# Designing an antibody Fv against a DUF4258 protein

The target is a DUF4258 domain-containing protein from a Micrarchaeota archaeon.

Target sequence: MRLSKGELELVFSLHAVFRAEERGIDGRTLKAVVATGSFEKFGKNGLKIVKQTRDGRIVLVCRFLKPGLVKILTVEKAD

Starting design, with each chain numbered sequentially: VH: QVQLVQSGAEVKKPGASVKVSCKASGYTVTNFIMHWVRQAPGQGLEWIGKIAVGDGKTHFNQKFEDRATLTVDRSTSTVYMELSSLRSEDTAVYYCAKEFLDILLYWGQGTTVTVSS VL: DIQMTQSPSSLSASVGDRVTITCRTSGNINNKLAWYQQKPGKAPKLLIYNAKYLLDAVPSRFSGSGSGTDYTLTISSLQPEDFATYYCQHYYSDPYTFGGGTKVEIK

Backbone model:
């Protein structure tokens, strides 16, 4: 998946998929979060992608595997 | 974990219709896309189409567009595939598959449909 | 519609062999390609997405490569549980289409 914001390539863990499914976050919503969400770096290779939606605040917790390649480790949603 | 449970095997006569259900359970989203794929005996996989549960929008393989209908019951998270004007070549295992980011990640156990005189 | 030409249609191999399966597409699919493993009586199981990324828990002996119209699945050291039929599939555009499958059998 290539995204307009910085041409990041995304991969995902099964845990992240499971957490997204648990929280009712569909693929269209995930694409929107990556495309328009705020990037918040943390630690050395950590990345959070954050978007406020009508149904809550969605946070993708990610890690850079290398420049341009990001792995989504988990998905959080808060009301 | 998401689970897809399909309805049981069906035996039909040529000219009849069949309706196969696929219930999504576990930690299920209310807005998802369900695909349908079939596999005739000893053959490969053939994509039938998909339905977006959120708005009911469908897309079909042209081969099936005139005979296939996809519907959803959002209250039970169940998607239905109906195939009309059945012929013997429609004998196959029919799978539902739930996508994640365009990828067919979760698959139902399959429903055998046998069309015979 | 994008056609998927998978080869070989079948092969015989021994435990420990390196196995290579190819998939050619009739148009550029921009790495929107998945590989599935299917055992008799079971639904297909996703192994690789976006041409080269292994799903979690898929053994590292599986790898995917390629770009554009030419894609490859490799099993570096075949194990007894790897005897199955393998399918490539694109999700670049509707309709999704599958390769014809490659049956990997014990020699």
């Amino acid at each position: 998946m290539r995204l307009s914001k910085g041409e990041l390539e995304l991969v995902f863990s099964l845990h992240a998929v499971f957490r997204a499914e648990e929280r009712g976050i569909d693929g269209r919503t995930l694409k929107a979060v990556v495309a328009t969400g705020s990037f918040e770096k943390f630690g050395k290779n950590g990345l959070k992608i954050v978007k406020q939606t009508r149904d809550g605040r969605i946070v993708l917790v990610c890690r850079f595997l290398k420049p341009g390649l990001v792995k989504i480790l988990t998905v959080e949603k808060a009301d | 974990q998401v689970q897809l449970v399909q309805s049981g095997a069906e035996v039909k006569k040529p000219g009849a219709s069949v309706k196969v259900s696929c219930k999504a359970s576990g930690y299920t989203v209310t807005n998802f896309i369900m695909h349908w794929v079939r596999q005739a005996p000893g053959q490969g996989l053939e994509w039938i189409g998909k339905i977006a549960v959120g708005d009911g929008k469908t897309h079909f393989n042209q081969k099936f567009e005139d005979r296939a209908t996809l519907t959803v019951d959002r209250s039970t998270s169940t998607v239905y595939m109906e195939l009309s004007s059945l012929r013997s070549e429609d004998t196959a295992v029919y799978y539902c598959a739930k996508e994640f980011l365009d990828i067919l990640l979760y698959w139902g156990q399959g429903t055998t449909v046998t069309v015979s005189s | 519609d994008i056609q998927m030409t998978q080869s070989p249609s079948s092969l015989s191999a021994s435990v420990g062999d390196r196995v290579t399966i190819t998939c050619r597409t009739s148009g550029n699919i921009n790495n929107k390609l998945a590989w599935y493993q299917q055992k008799p009586g079971k639904a297909p199981k996703l192994l690789i997405y976006n041409a080269k990324y292994l799903l979690d828990a898929v053994p590292s002996r599986f790898s995917g490569s390629g770009s554009g119209t030419d894609y490859t699945l490799t099993i570096s050291s075949l194990q007894p549980e790897d005897f199955a039929t393998y399918y490539c599939q694109h999700y670049y555009s509707d309709p999704y289409t599958f390769g014809g499958g490659t049956k990997v059998e014990i020699k």

All structures and binding outcomes here are computed predictions, not measurements.

## The contacts around target F12

The first variant combines heavy F100L and light Y49R. Heavy F100, in CDR-H3, rests against target F12, V17 and L30, while light Y49, a framework residue, lies on target V11 and F12 and hydrogen-bonds to the F12 backbone. The result is a much poorer predicted binder, with no reliable pose. Removing two aromatic rings from this hydrophobic patch probably costs too much packing.

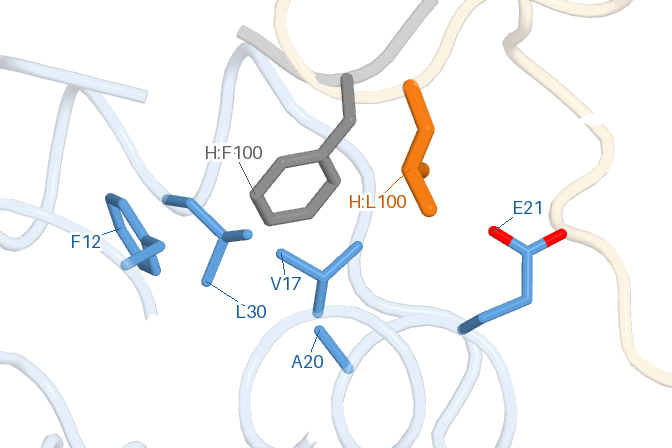
Heavy F100L near target F12, V17 and L30, with the old side chain gray, the new one orange and target residues blue. The close-ups each come from a single predicted structure, whose polar contacts are dashed; the text follows the consensus of the predictions, so the two can differ.

## CDR-H1, CDR-H3 and CDR-L2

Heavy Y27R is paired with light Y53H. Heavy Y27, in CDR-H1, touches target E21 and E22; light Y53, in CDR-L2, hydrogen-bonds to target E9 and contacts V11 and L69. This variant is a better predicted binder and becomes the current lead. Histidine keeps the hydrogen bond and both hydrophobic contacts, and arginine lies against target E22. A positive charge plausibly suits that acidic spot, though either mutation could supply the gain.

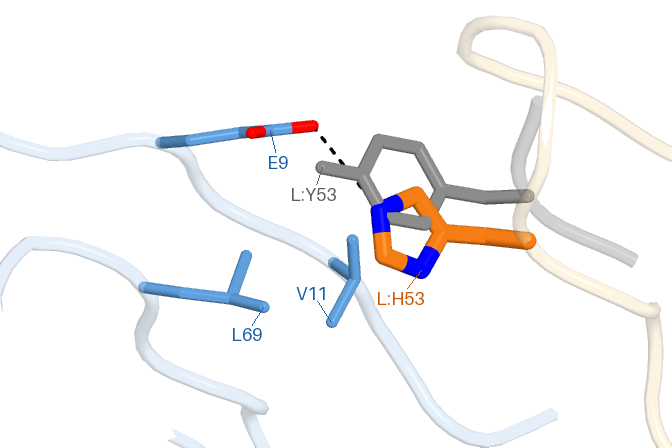
Light Y53H beside target E9, V11 and L69.

Heavy L101H and Y106F both alter CDR-H3. Heavy L101 touches target G27 and K31, and heavy Y106 contacts target V17 and hydrogen-bonds to E21. Together they give a much poorer predicted binder. Histidine retains only K31, phenylalanine lacks the hydroxyl for the hydrogen bond, and heavy I103 and light Y49 lose their packing on target F12. The disturbance seems to spread beyond the mutated sites.

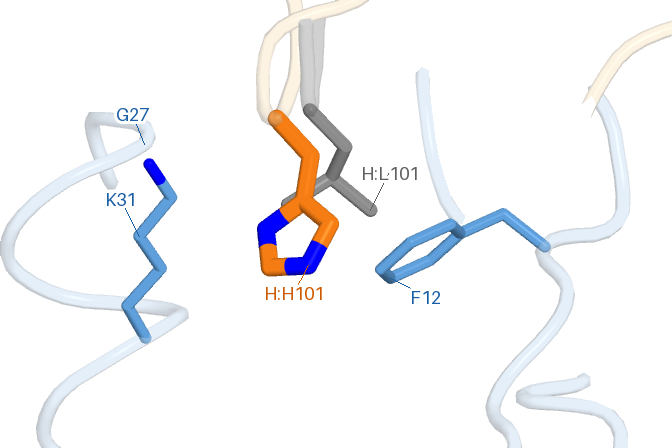
Heavy L101H near target F12, G27 and K31.

The next variant carries heavy R27Y, N31P and D102E. In the current lead, these residues touch target E22, touch D26 and form a salt bridge with K31, respectively. It is a poorer predicted binder. Glutamate preserves the bridge and tyrosine contacts target E21 and E22, but proline only grazes D26 and R28, and heavy L105 and Y106 leave target V17. The lost charge or proline's rigid backbone may be responsible.

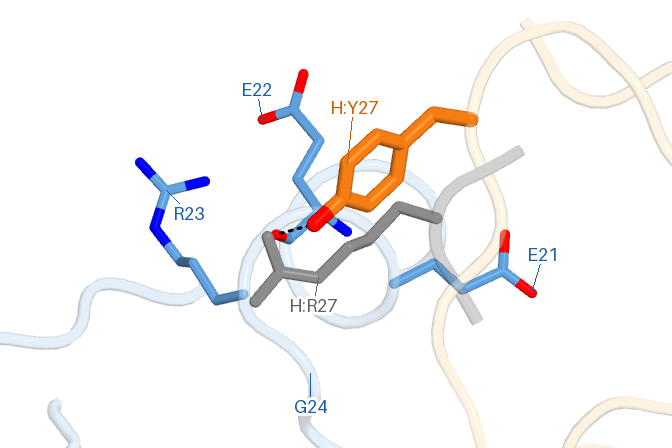
Heavy R27Y beside target E21 and E22.

Heavy R27F, heavy L101A and light L55V replace residues that contact target E22, G27 and K31, and L14, respectively. The combination proves a much poorer predicted binder. Phenylalanine moves to target E21 and valine holds L14, but alanine scarcely reaches the target. Packing on target F12 and V17 thins, which probably outweighs new hydrogen bonds from heavy T28 to the target backbone.

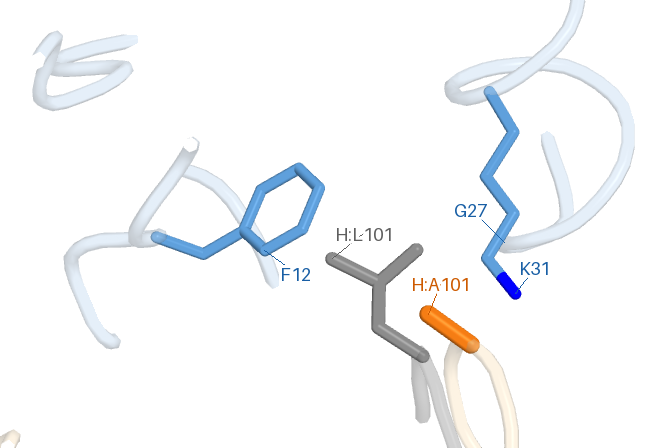
Heavy L101A near target F12, G27 and K31.

Heavy L101I changes the branching of the side chain against target G27 and K31, and light Y49N removes the ring on V11 and F12. A poorer predicted binder results. Isoleucine contacts target L3, F12 and L30, while asparagine bonds to the M1 backbone. Heavy I103 and L105 lose target F12, L14 and V17, suggesting that new contacts near M1 do not replace the central packing.

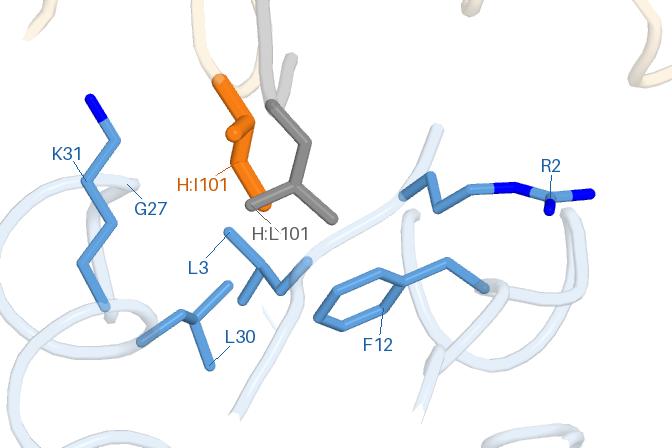
Heavy L101I among target L3, F12, G27, L30 and K31.

Heavy R27Y returns alongside light H53N. The arginine touches target E22, and the histidine bonds to target E9 and contacts V11 and L69. Compared with the current lead, this is a poorer predicted binder. Tyrosine still meets E22, but asparagine keeps only V11, perhaps because it offers less surface than a ring. With both changed, the arginine's own contribution remains uncertain.

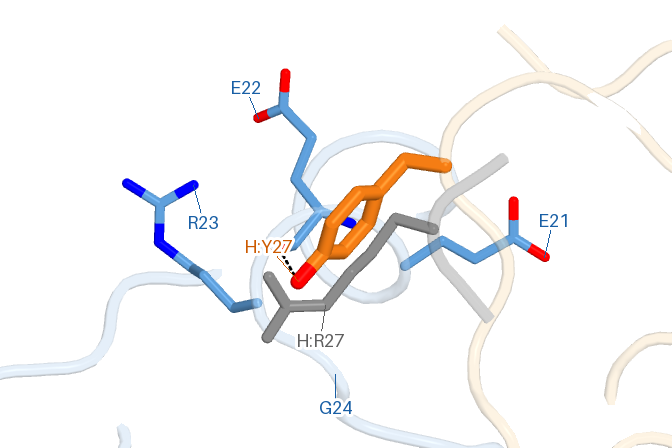
Heavy R27Y near target E21, E22 and R23.

## The contacts along target V11 to V17

Light Y49S and L55M alter the residues covering target V11 and F12, and L14, respectively. The pair makes a poorer predicted binder. Serine bonds to the target M1 backbone and methionine merely brushes M1, while light N50 loses its bond to the target L10 backbone. The light chain appears to lose its hold on the target strand.

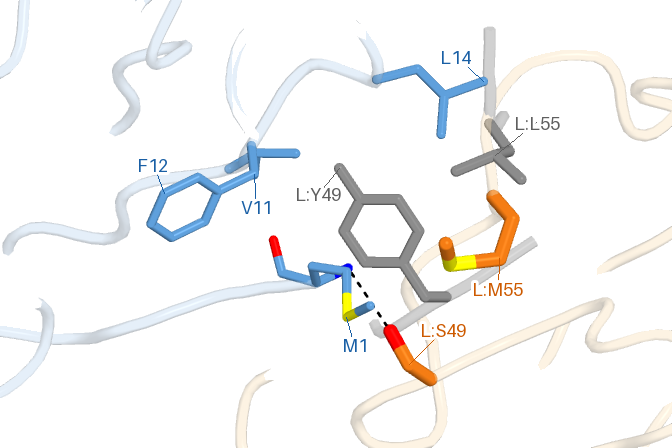
Light Y49S and L55M near target M1, V11, F12 and L14.

Heavy K98N, heavy Y106S and light Y49A come next. Heavy K98 forms a salt bridge with target E21, heavy Y106 bonds to that glutamate and touches V17, and light Y49 covers target V11 and F12. This variant is a much poorer predicted binder, and its placement is uncertain. Losing two partners of E21 along with the ring on F12 likely weakens separate anchors at once.

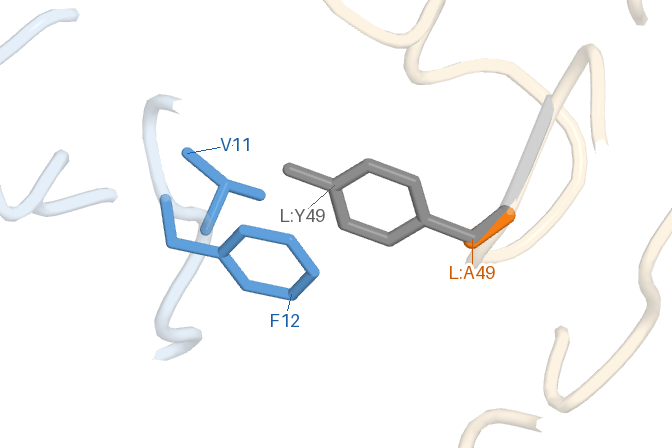
Light Y49A, laid onto the earlier design's pose, beside target V11 and F12.

Heavy L101Q is combined with light D56L. The leucine contacts target G27 and K31; the aspartate, in CDR-L2, touches target S13 and L14 and bonds to the L14 backbone. Here the design is a much poorer predicted binder, without a dependable pose. A leucine side chain cannot accept a hydrogen bond, and glutamine may be too polar for its site.

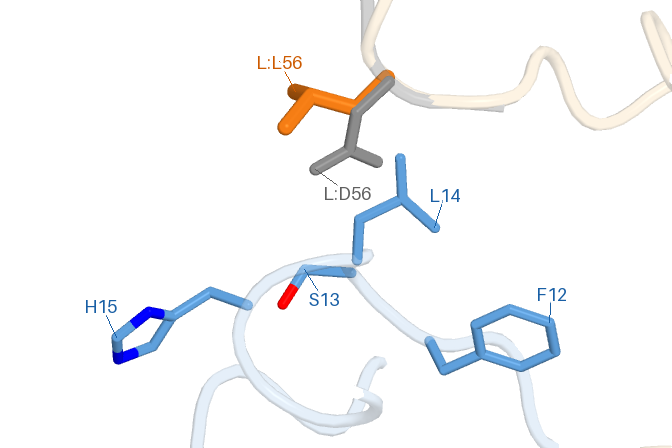
Light D56L, laid onto the earlier design's pose, near target S13, L14 and H15.

Heavy D102W replaces the salt-bridge partner of target K31, and light L55F enlarges the residue against target L14. The outcome is a much poorer predicted binder that settles into no clear arrangement. Tryptophan removes the complementary charge, and either ring might crowd the interface.

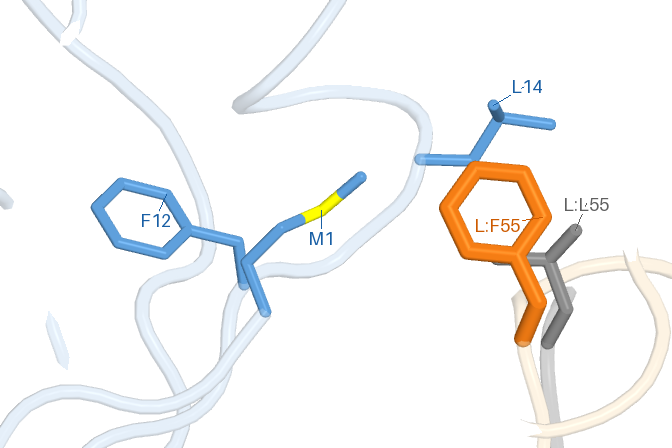
Light L55F near target M1, F12 and L14.

Heavy F100L, at the contact with target F12, V17 and L30, now accompanies light D56I, at the hydrogen bond to the target L14 backbone. These yield a much poorer predicted binder with no trustworthy pose. Both variants containing heavy F100L fare this way, hinting that leucine cannot fill the ring's space, although each also removes a backbone hydrogen bond.

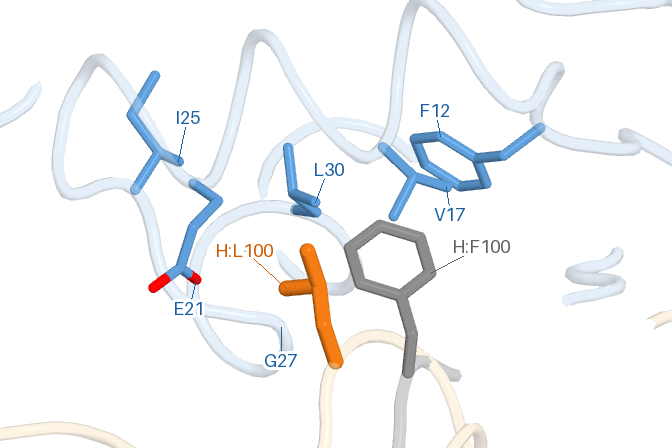
Heavy F100L among target F12, V17 and L30.

Another variant brings together heavy L101F, heavy Y106G and light Y49D. The original residues contact target G27 and K31, V17 and E21, and V11 and F12, respectively. It is a much poorer predicted binder. The pose shifts: phenylalanine adds target L3, F12 and L30, but glycine makes no lasting contact and aspartate turns to target M1. Extra packing at one site apparently cannot offset the loss of two tyrosines.

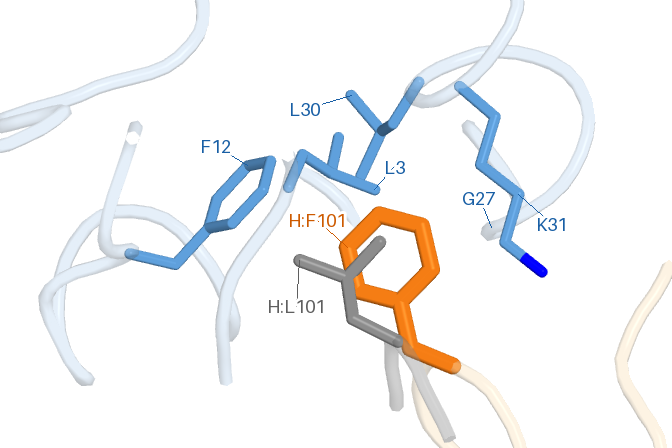
Heavy L101F among target L3, F12, G27, L30 and K31.

Heavy F100T, heavy I103N and light D56Y are tested together. Both heavy residues lie against target F12, with F100 also touching V17 and L30, and light D56 bonds to the target L14 backbone. The three produce a much poorer predicted binder whose pose is unresolved. Small polar side chains probably cover the hydrophobic patch badly.

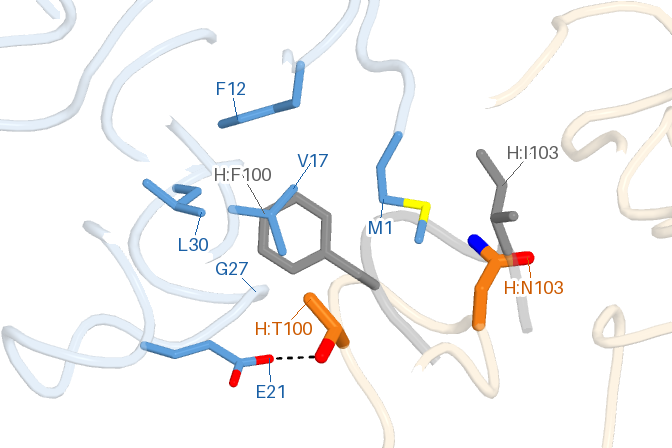
Heavy F100T and I103N near target F12, V17 and L30.

Light Y49K and L55D put charges where tyrosine covers target V11 and F12 and leucine touches L14. This too is a much poorer predicted binder. Lysine contacts target M1, aspartate hardly reaches it, and heavy I103 and L105 lose target F12, L14 and V17. The cost of burying charges against nonpolar residues is a likely cause.

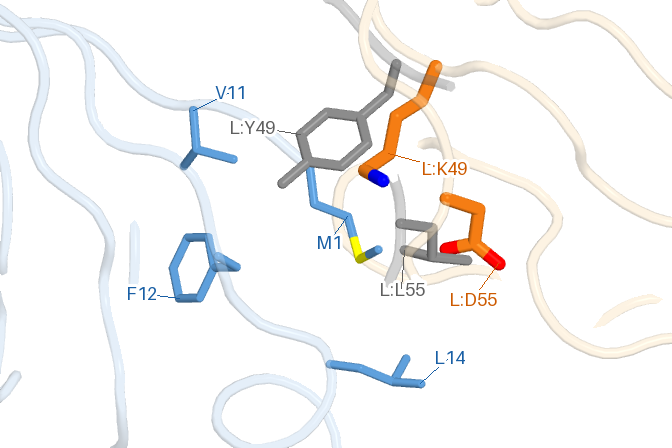
Light Y49K and L55D near target M1, V11, F12 and L14.

## The rim of the interface

Heavy A52D, in CDR-H2, and light K32E, in CDR-L1, change residues that make no consistent target contact. The variant is a better predicted binder and takes over as the current lead. Aspartate forms a salt bridge with target R28, and glutamate bonds to the M1 backbone and touches M1 and R2. Heavy D102 trades its bridge with target K31 for a bond to M1, and heavy L101 trades K31 for L3. Acidic side chains plausibly complement these basic edges, though their separate effects are unknown.

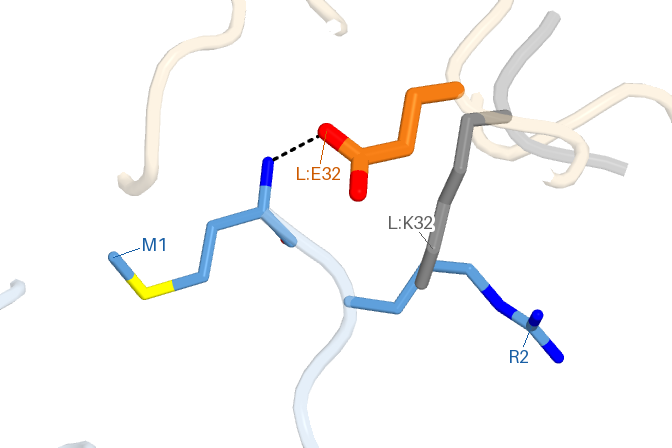
Light K32E beside target M1 and R2.

Heavy V29K, T30G and D102E are then introduced. Heavy V29, in CDR-H1, touches target G24, I25 and D26, heavy T30 has no stable contact, and heavy D102 bonds to the target M1 backbone. The result is a better predicted binder, and these mutations are kept. Lysine lies against target E22 and makes a backbone-to-backbone hydrogen bond with E21, while glycine only skims G24. Glutamate holds M1 and also bridges to K31, perhaps through its extra length. Heavy D102E also appeared in a poorer variant, so its value may depend on its surroundings.

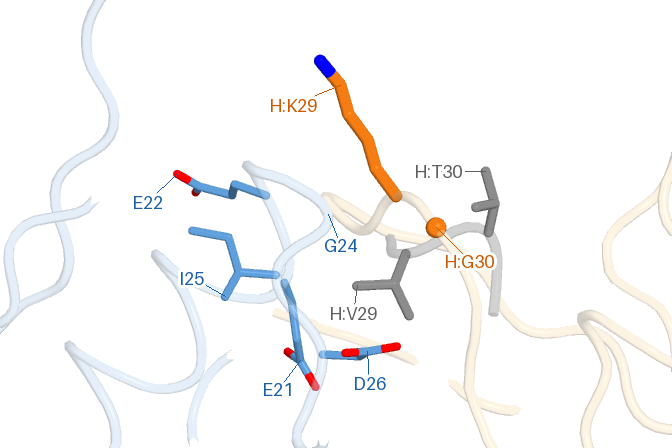
Heavy V29K and T30G near target E21, E22, G24, I25 and D26.

## What the target wants

The best design carries heavy Y27R, V29K, T30G, A52D and D102E with light K32E and Y53H. It is a much better predicted binder than the start, with a confidently modelled interface.

Final design: VH: QVQLVQSGAEVKKPGASVKVSCKASGRTKGNFIMHWVRQAPGQGLEWIGKIDVGDGKTHFNQKFEDRATLTVDRSTSTVYMELSSLRSEDTAVYYCAKEFLEILLYWGQGTTVTVSS VL: DIQMTQSPSSLSASVGDRVTITCRTSGNINNELAWYQQKPGKAPKLLIYNAKHLLDAVPSRFSGSGSGTDYTLTISSLQPEDFATYYCQHYYSDPYTFGGGTKVEIK

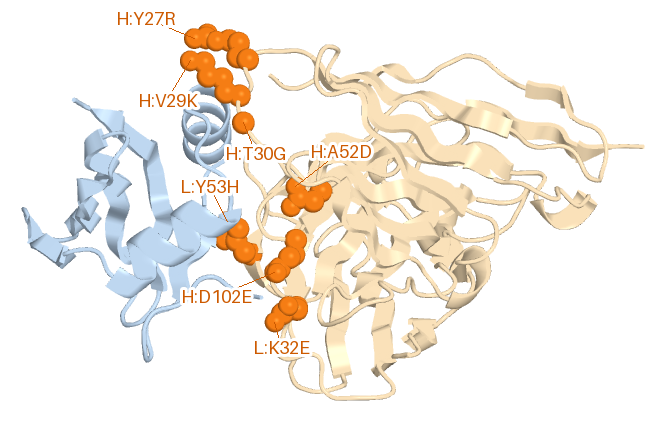
The whole final complex, with the target pale blue, the binder pale orange and side chains that differ from the start as orange spheres.

The predictions favor keeping hydrophobic cover over target V11, F12, L14, V17 and L30. That means aromatic rings at heavy F100 and light Y49, and aliphatic side chains at heavy L101, I103 and L105 and light L55. They also favor retaining light D56, which bonds to the target L14 backbone, and heavy K98 and Y106, which hold target E21.

Around this core, they favor complementary charge. Basic heavy R27 and K29 face target E22, with R27 forming a salt bridge in the final model. Acidic heavy E102 and light E32 meet target M1, and E102 also pairs with K31. Heavy D52 suits the region of target R28, although that bridge is not evident in the final model, and light H53 keeps a ring against target V11.

The changes to avoid are shrinking, enlarging or adding polarity to the core residues, and removing the partners of target E21 or the L14 backbone. Because every variant combines mutations, these preferences describe a pattern more securely than the worth of any single residue.